The urease accessory protein UreE poses a problem of mixed chemistry. At the site considered here, acidic and basic side chains lie among prolines and small hydrophobic groups, spread over helices, strands and loops. A binder must fit this uneven surface while compensating for the water it strips from polar groups. The starting point was a 76-residue minibinder with three helices.

Target sequence: MLEFTQRIEEGTAYDCVISLDYDSRKRGRLKVVTDSGESAGIFLKRGTVLLDGDCLRSEDGRTVIIRAAPEPLVEATTDNSLIFAKTCYHLGNRHTPIEITELIVRFQPDHVLANMCSDWGLTVKNVERPFYPESGAYGKHAEHRHGH

Starting binder sequence: SEEEEDEEDLRELRRKLGNLLNLYAQGSMSEEEAKEFANAYIGQYAFGPDEEPVKKEAEEFEKRLEEVKKKLEAQQ

Predicted starting complex, target first:
């Protein structure tokens, strides 16, 4: 079994692909199957969050890229910017991972949250898509330096 | 501890499988799609030397899926 133990620099050439849903990308330690069907394990510090495009290296020097696998999601939409802003605020206040695009918010299946969104006036539907939740301050801004 | 982490993983797997059953029951997901997602989830959570708890969740999922299928067929 391949053992991936090291996160490495983005843009590294890679040998294979591992497609994972969001919950799996948060675990740091899990059994996986590569997209080519090879058995592997990810053994990083627990709590490490992997993003679409992150690269890992195995103990024997193999390199893999992580891709976000399609997964069931709830998609809530509206054409009212105030309703949309309030919705994102309330979901964020509940510490729900959400993906935000132009007047579209997506989150993992939760019938209570879906009903709340519907009650707030959003159009709600179930979709299957890769999930790219907002990463907070350290996601894509990891290279950001404080100026001073 | 590893035991607390394994229990958290198992609860998460159970939740994810339950969500698939709900989506199938609502008509938002086909039986085939629900099975495909379930197999992928189970494979990703079968970690460590003892896979018996994950196997039990897989068996429970199949039982519940069949129960939902029978309910849907009886409504026709």
């Amino acid at each position: 079994m391949l053992e991936f133990t090291q996160r490495i620099e983005e843009g590294t050439a890679y040998d294979c692909v591992i497609s994972l849903d969001y919950d799996s990308r948060k675990r740091g330690r899990l059994k996986v199957v590569t997209d080519s069907g090879e058995s592997a394990g990810i053994f990083l510090k627990r709590g490490t969050v992997l993003l679409d495009g992150d690269c890992l290296r195995s103990e024997d020097g193999r390199t893999v890229i992580i891709r976000a696998a399609p997964e069931p999601l709830v998609e809530a939409t509206t054409d009212n910017s105030l309703i949309f802003a309030k919705t994102c605020y309330h979901l964020g206040n509940r510490h729900t991972p959400i993906e935000i695009t132009e007047l579209i918010v997506r989150f993992q299946p939760d019938h209570v949250l879906a009903n709340m969104c519907s009650d707030w006036g959003l159009t709600v539907k179930n979709v299957e898509r890769p999930f790219y939740p907002e990463s907070g301050a350290y996601g894509k801004h990891a290279e950001h330096r404080h100026g001073h | 501890s590893e035991e607390e982490e394994d229990e958290e993983d198992l609860r998460e797997l159970r939740r994810k499988l339950g969500n698939l059953l709900n989506l199938y029951a609502q008509g938002s997901m086909s039986e085939e799609e629900a099975k495909e997602f379930a197999n992928a989830y189970i494979g990703q959570y079968a970690f460590g030397p003892d896979e018996e708890p994950v196997k039990k969740e897989a068996e429970e999922f199949e039982k519940r899926l069949e129960e939902v299928k029978k309910k849907l067929e009886a409504q026709q």

All structures and binding outcomes here were computed, and none was tested by experiment. Each design was made from, and compared with, the best one so far, called the reference.

## Design 1: E33R

Binder Glu33, in helix 2, sat close to another acid, target Glu128. Placing E33R in this part of the interface was predicted to favor binding strongly, and the design became the reference.

Arg33 lay against Glu128 and formed a salt bridge with it, while binder Ala46 gained a backbone hydrogen bond to target Lys31. The charge reversal probably paid twice, removing a repulsion and adding an attraction.

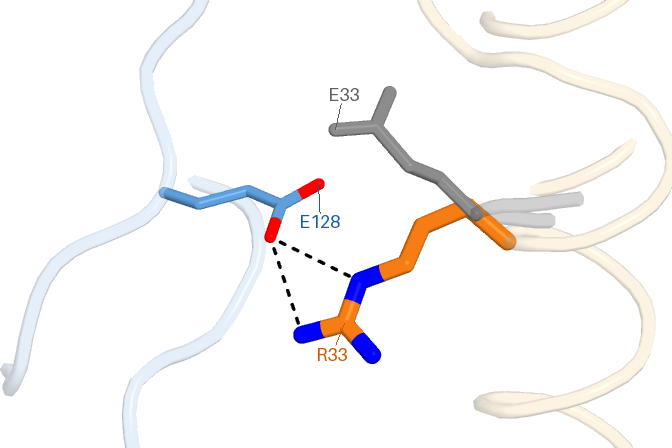
E33R beside target Glu128, with the old side chain in gray, the new one in orange and target residues in blue. Here and below, any dashes link polar atoms that lie close in one sampled model; the description keeps to bonds found in a majority of the models.

## Design 2: N19Y

Binder Asn19, in helix 1, rested on target Pro109 and hydrogen-bonded to its backbone. N19Y greatly weakened predicted binding, so asparagine stayed.

Tyr19 made both kinds of contact and also reached target Asp110, so the contacts did not explain the loss. The large ring may have been difficult to accommodate against this loop.

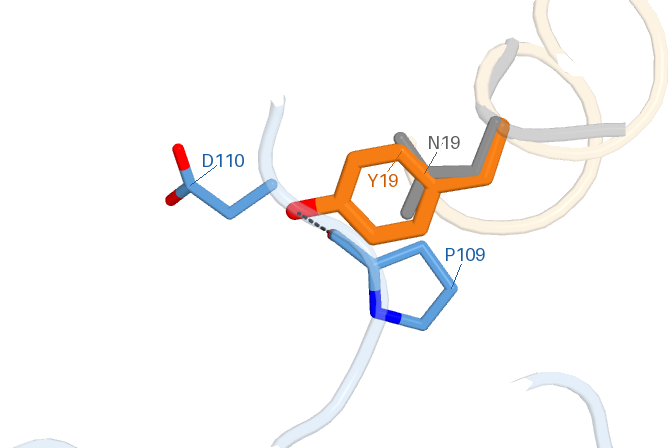
N19Y with target Pro109 and Asp110.

## Design 3: K16L+Q44V

Binder Lys16, in helix 1, formed salt bridges with target Asp21 and Asp23. Binder Gln44, in helix 2, hydrogen-bonded to target Ser24, made a backbone hydrogen bond to Arg27 and leaned on Leu30. As I read the prediction, K16L+Q44V was a large loss for binding, and the reference stood.

The binder could no longer be placed reliably on the target, leaving no new contacts to interpret. Neither hydrocarbon side chain can form salt bridges or hydrogen bonds, which is a plausible cause, but the pair could not show how much each mutation cost.

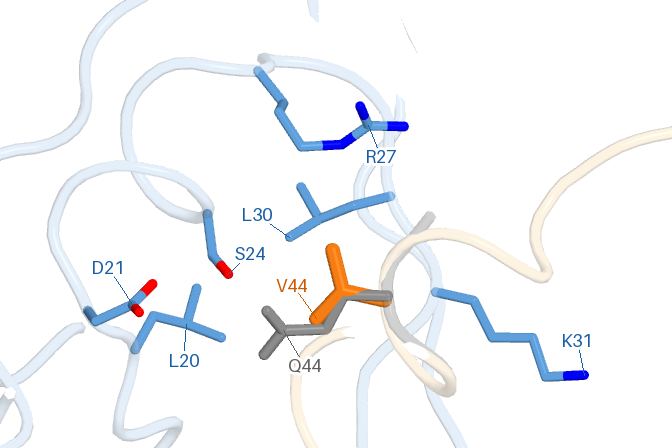
Q44V with target Leu20, Asp21, Ser24, Arg27, Leu30 and Lys31.

## Design 4: S28K+Y45R

Binder Ser28, in a loop, hydrogen-bonded to target Asn126, and binder Tyr45, in helix 2, lay against target Arg27. The computed binding outlook for S28K+Y45R was strongly negative, and neither mutation was kept.

Lys28 only grazed Asn126, and Arg45 brought a positive charge near Arg27. Binder Leu23 also lost its packing against target Pro72, and binder Ala46 its bond to target Lys31. Both the lost contacts and the new repulsion could have contributed.

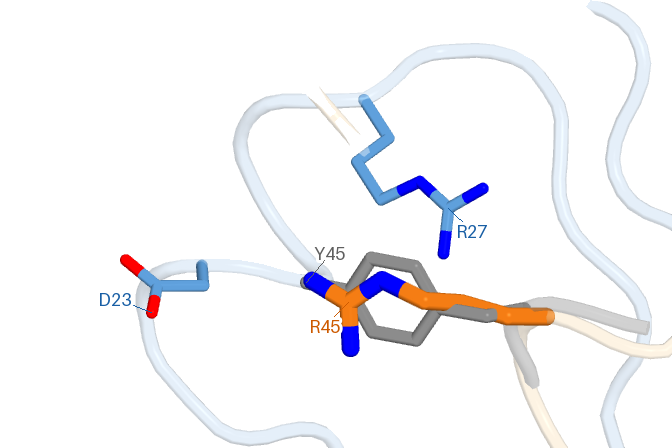
Y45R with target Asp23 and Arg27.

## Design 5: Q44I

This mutation changed binder Gln44 alone, the residue contacting target Ser24, Arg27 and Leu30. The Q44I variant was predicted to bind much worse and was set aside.

Ile44 made only glancing contacts. The hydrogen bonds at this position disappeared, as did the one between binder Ala46 and target Lys31. Isoleucine, like valine, lacks a polar tip and branches close to the backbone, so both chemistry and shape may have been unsuitable.

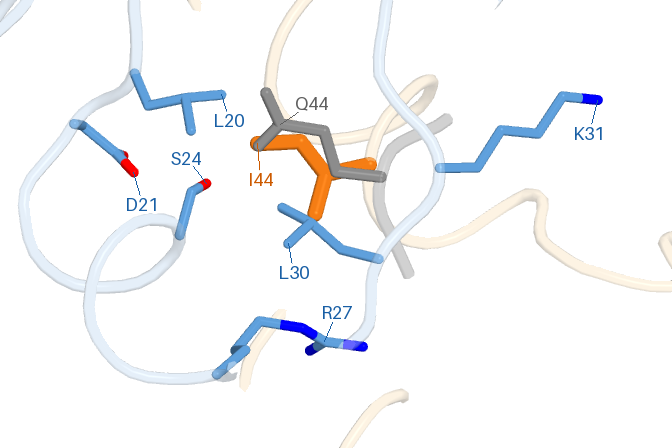
Q44I with target Leu20, Asp21, Ser24, Arg27, Leu30 and Lys31.

## Design 6: R33N

Binder Arg33 held the salt bridge to target Glu128. Introducing R33N there strongly disfavored binding in the model, so arginine remained.

Asn33 still hydrogen-bonded to Glu128, but offered neither the charge nor the packing of the longer side chain. This suggests that the benefit of arginine went beyond simply removing the original acid.

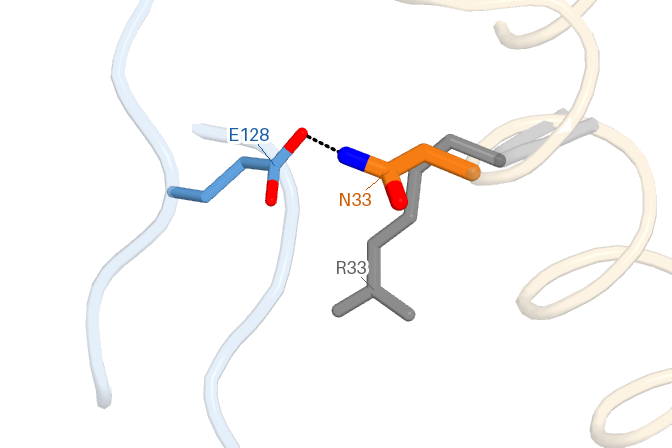
R33N beside target Glu128.

## Design 7: E12T

Binder Glu12, in helix 1, pressed against target Asp23, bringing two negative charges together. E12T strengthened predicted binding and joined E33R in the reference.

Thr12 kept the contact with Asp23 without carrying a charge. Relief of repulsion was the likely benefit, and the design improved even though binder Ala46 lost its backbone hydrogen bond to target Lys31.

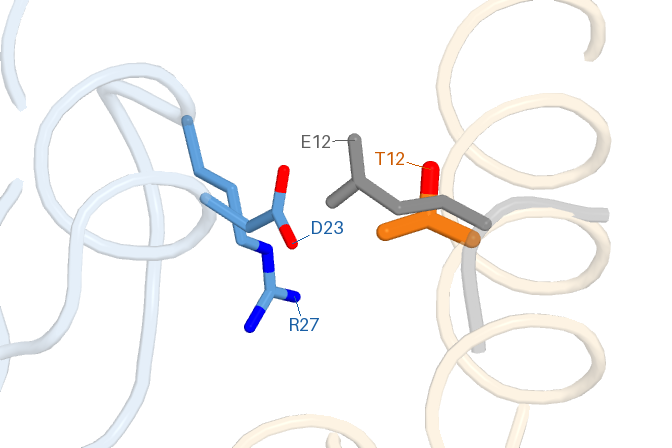
E12T with target Asp23 and Arg27.

## Design 8: T12K

Binder Thr12, resting on target Asp23, was next changed to lysine. To my reading, T12K was a loss for predicted binding, and threonine was retained.

Lys12 formed no salt bridge with Asp23 and instead lay near target Lys26, while binder Lys16 lost its packing against Asp23. With target charges of both signs nearby, position 12 seemed best served by a neutral residue.

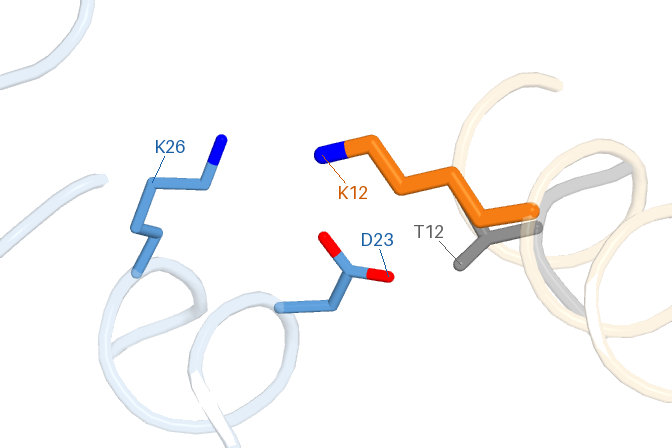
T12K with target Asp23 and Lys26.

## Design 9: L20A

Binder Leu20, in helix 1, only brushed target Pro72. The modelled binding outlook for L20A was negative, so leucine stayed.

Ala20 made no consistent contact with the target. So faint a lost contact hardly explains the result, and leucine may also have supported the binder's own helical packing.

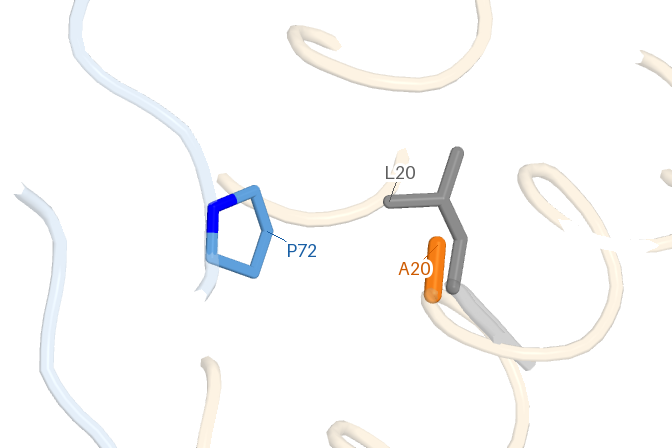
L20A beside target Pro72.

## Design 10: Q44H

In the current reference, binder Gln44 hydrogen-bonded to target Ser24 and made a backbone hydrogen bond to Arg27. The Q44H variant was predicted to bind about as well, and the reference did not change.

His44 preserved both bonds and settled against target Leu30 and Val32, while binder Tyr41 gained packing against target Asp21. Read alongside Q44I, this suggests that the hydrogen bonds mattered here and that extra packing added little.

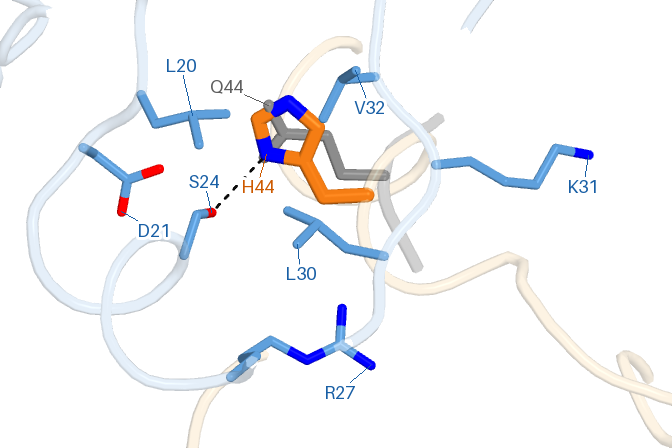
Q44H with target residues including Ser24, Arg27, Leu30 and Val32.

## Design 11: F37M

Binder Phe37, in helix 2, lay across target Glu71, Pro72 and Glu128. F37M within this patch was predicted to disfavor binding and was dropped.

Met37 reached only Pro72, and binder Met29 lost its own contact with that proline. A broad, rigid ring probably covered this surface better than a flexible chain did, although both are hydrophobic.

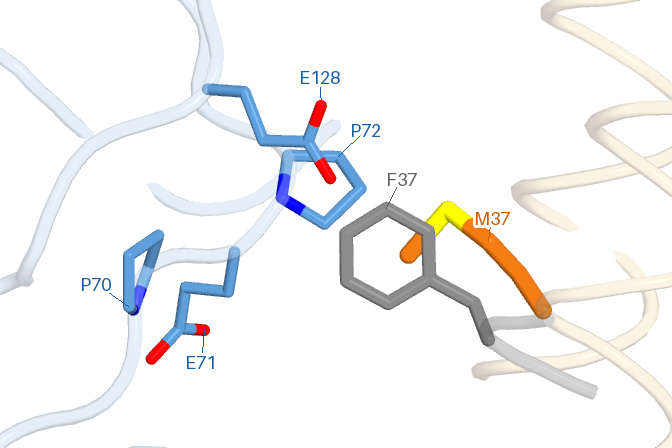
F37M with target Pro70, Glu71, Pro72 and Glu128.

## Design 12: A46Q

Binder Ala46, in the loop after helix 2, was by now only in light contact with target Lys31. A46Q left predicted binding essentially unchanged, and alanine was kept.

Gln46 engaged Lys31 just as lightly. Its longer side chain apparently found no useful partner and caused no obstruction.

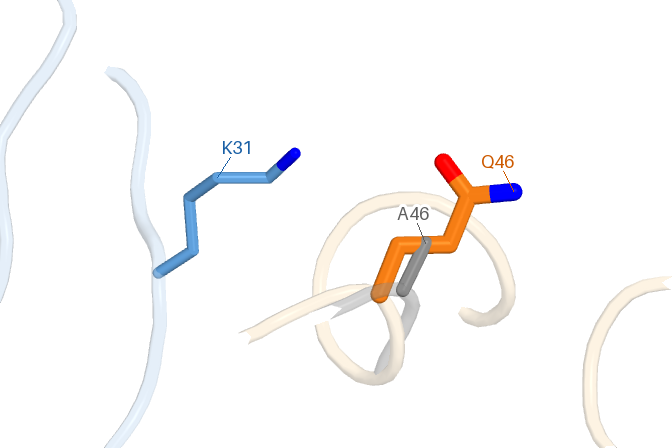
A46Q beside target Lys31.

## Design 13: K16R

Binder Lys16 bridged target Asp21 and Asp23 and lay against the latter. I read K16R as a large loss for computed binding, and lysine remained.

Arg16 showed the same salt bridges and packing, leaving the loss unexplained by contacts. Perhaps lysine's compact ammonium group fitted these acids better than arginine's broad guanidinium. Conserving a charge does not guarantee conserving the fit.

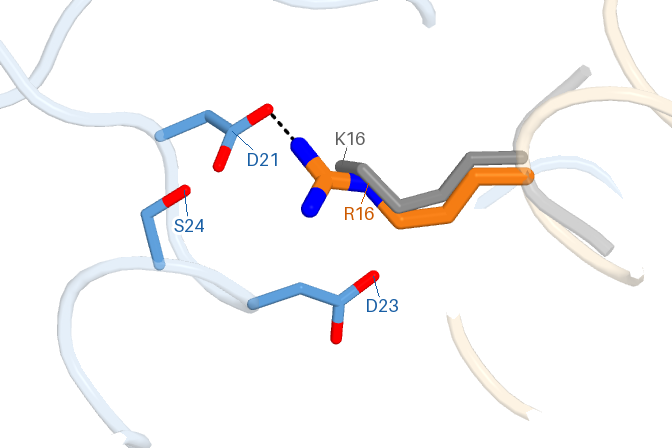
K16R with target Asp21, Asp23 and Ser24.

## Design 14: R15E+Y41E

Binder Arg15, in helix 1, formed a salt bridge with target Asp23, while binder Tyr41, in helix 2, skimmed target Asp21 and Pro72. For R15E+Y41E, the predicted binding outlook was strongly negative, and the pair was discarded.

Glu15 had no lasting target contact, and Glu41 placed its charge near Asp21. Adding acids beside an acidic patch was the likely problem, though the separate effects were not resolved.

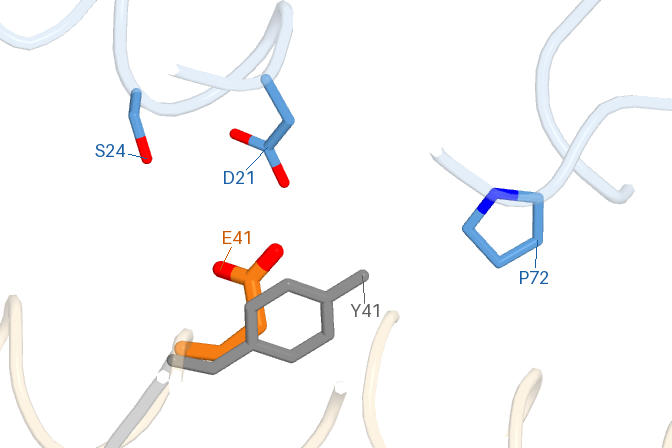
Y41E with target Asp21, Ser24 and Pro72.

## Design 15: G43Y+F47M

Binder Gly43, in helix 2, scarcely reached target Lys31. Binder Phe47, in the following loop, contacted the target's Arg29, Lys31 and Phe43. The G43Y+F47M variant was predicted to bind better and became the reference.

Tyr43 spread over target Lys31, Val32 and Val33, whereas Met47 kept only the Arg29 contact. Binder Asp6 gained a salt bridge to target Arg46, and binder Gln44 again met target Leu30. The ring's coverage of the target strand may have helped, but neither mutation was tried alone, so the credit belongs to the pair.

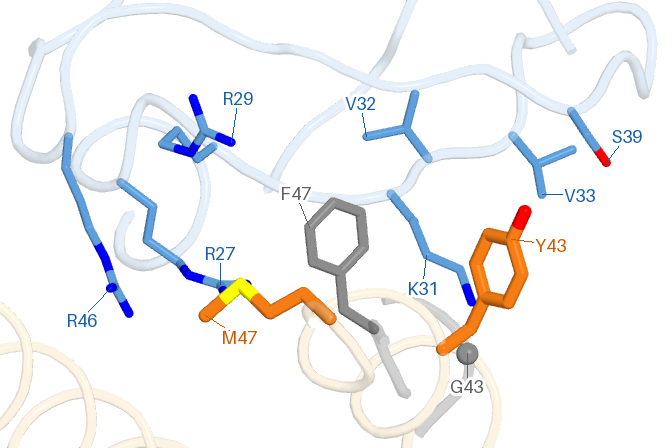
G43Y+F47M with target residues including Arg29, Lys31, Val32 and Val33.

## Design 16: E2D

Binder Glu2, at the start of helix 1, made only marginal contact with target Arg46. At this edge of the binding region, E2D had a roughly neutral influence on predicted binding and was not carried forward.

Asp2 was similarly peripheral. Shortening a side chain that was hardly engaged, while keeping its charge, presumably changed little.

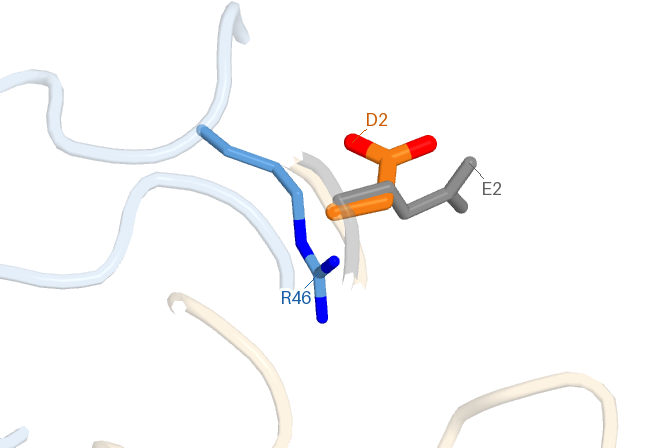
E2D beside target Arg46.

## Design 17: Y41R

Binder Tyr41, in faint contact with target Asp21 and Pro72, was now replaced on its own. Y41R sharply weakened predicted binding, and the reference held.

Arg41 lay against Asp21 and formed a salt bridge, so the new contacts gave no reason for the loss. Tyrosine may have supported the binder's structure, or burying a charge here may have cost more than the bridge returned. Either idea also fits the earlier design containing Y41E.

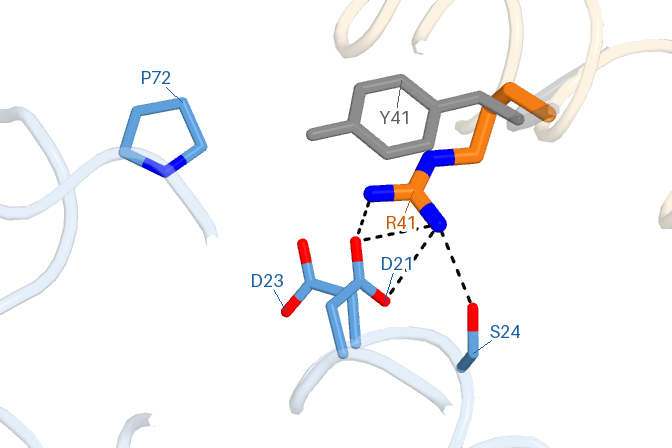
Y41R with target Asp21, Asp23, Ser24 and Pro72.

## What the predictions favor

The best design overall was Design 15, which carried E12T+E33R+G43Y+F47M. It was predicted to bind far better than the start, with a confidently modelled interface.

Final binder sequence: SEEEEDEEDLRTLRRKLGNLLNLYAQGSMSEERAKEFANAYIYQYAMGPDEEPVKKEAEEFEKRLEEVKKKLEAQQ

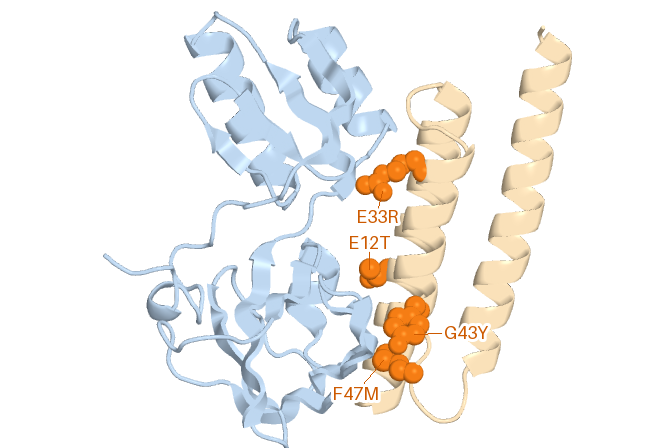
The final complex, with the target in pale blue, the binder in pale orange and the side chains of E12T+E33R+G43Y+F47M as orange spheres.

The predictions favored charges matched to their local surroundings. The clearest cases were binder Arg33 facing target Glu128, and lysine specifically at binder position 16 facing target Asp21 and Asp23. Binder Arg15 also paired with Asp23, and binder Glu5, Asp6 and Asp9 met the basic patch of target Arg27 and Arg46. Binder position 12, within reach of both charges, did best with neutral threonine.

Elsewhere on the binder, the predictions favored a hydrogen-bonding glutamine or histidine at 44 beside target Ser24, asparagine at 19 against target Pro109, and phenylalanine at 37 over target Pro72 and its neighbors. Tyrosine at 43, lying along the target strand, was favored together with methionine at 47. Binder Leu20 and Tyr41 were worth keeping despite their light contacts, as were Ser28 and Tyr45, judged as a pair. Positions 2 and 46 tolerated the changes tried.

The predictions argued against placing like charges across the interface and, on the binder, against a bulky ring at 19, a branched hydrocarbon at 44, arginine at 16, or a charge at 41, even one able to form a salt bridge.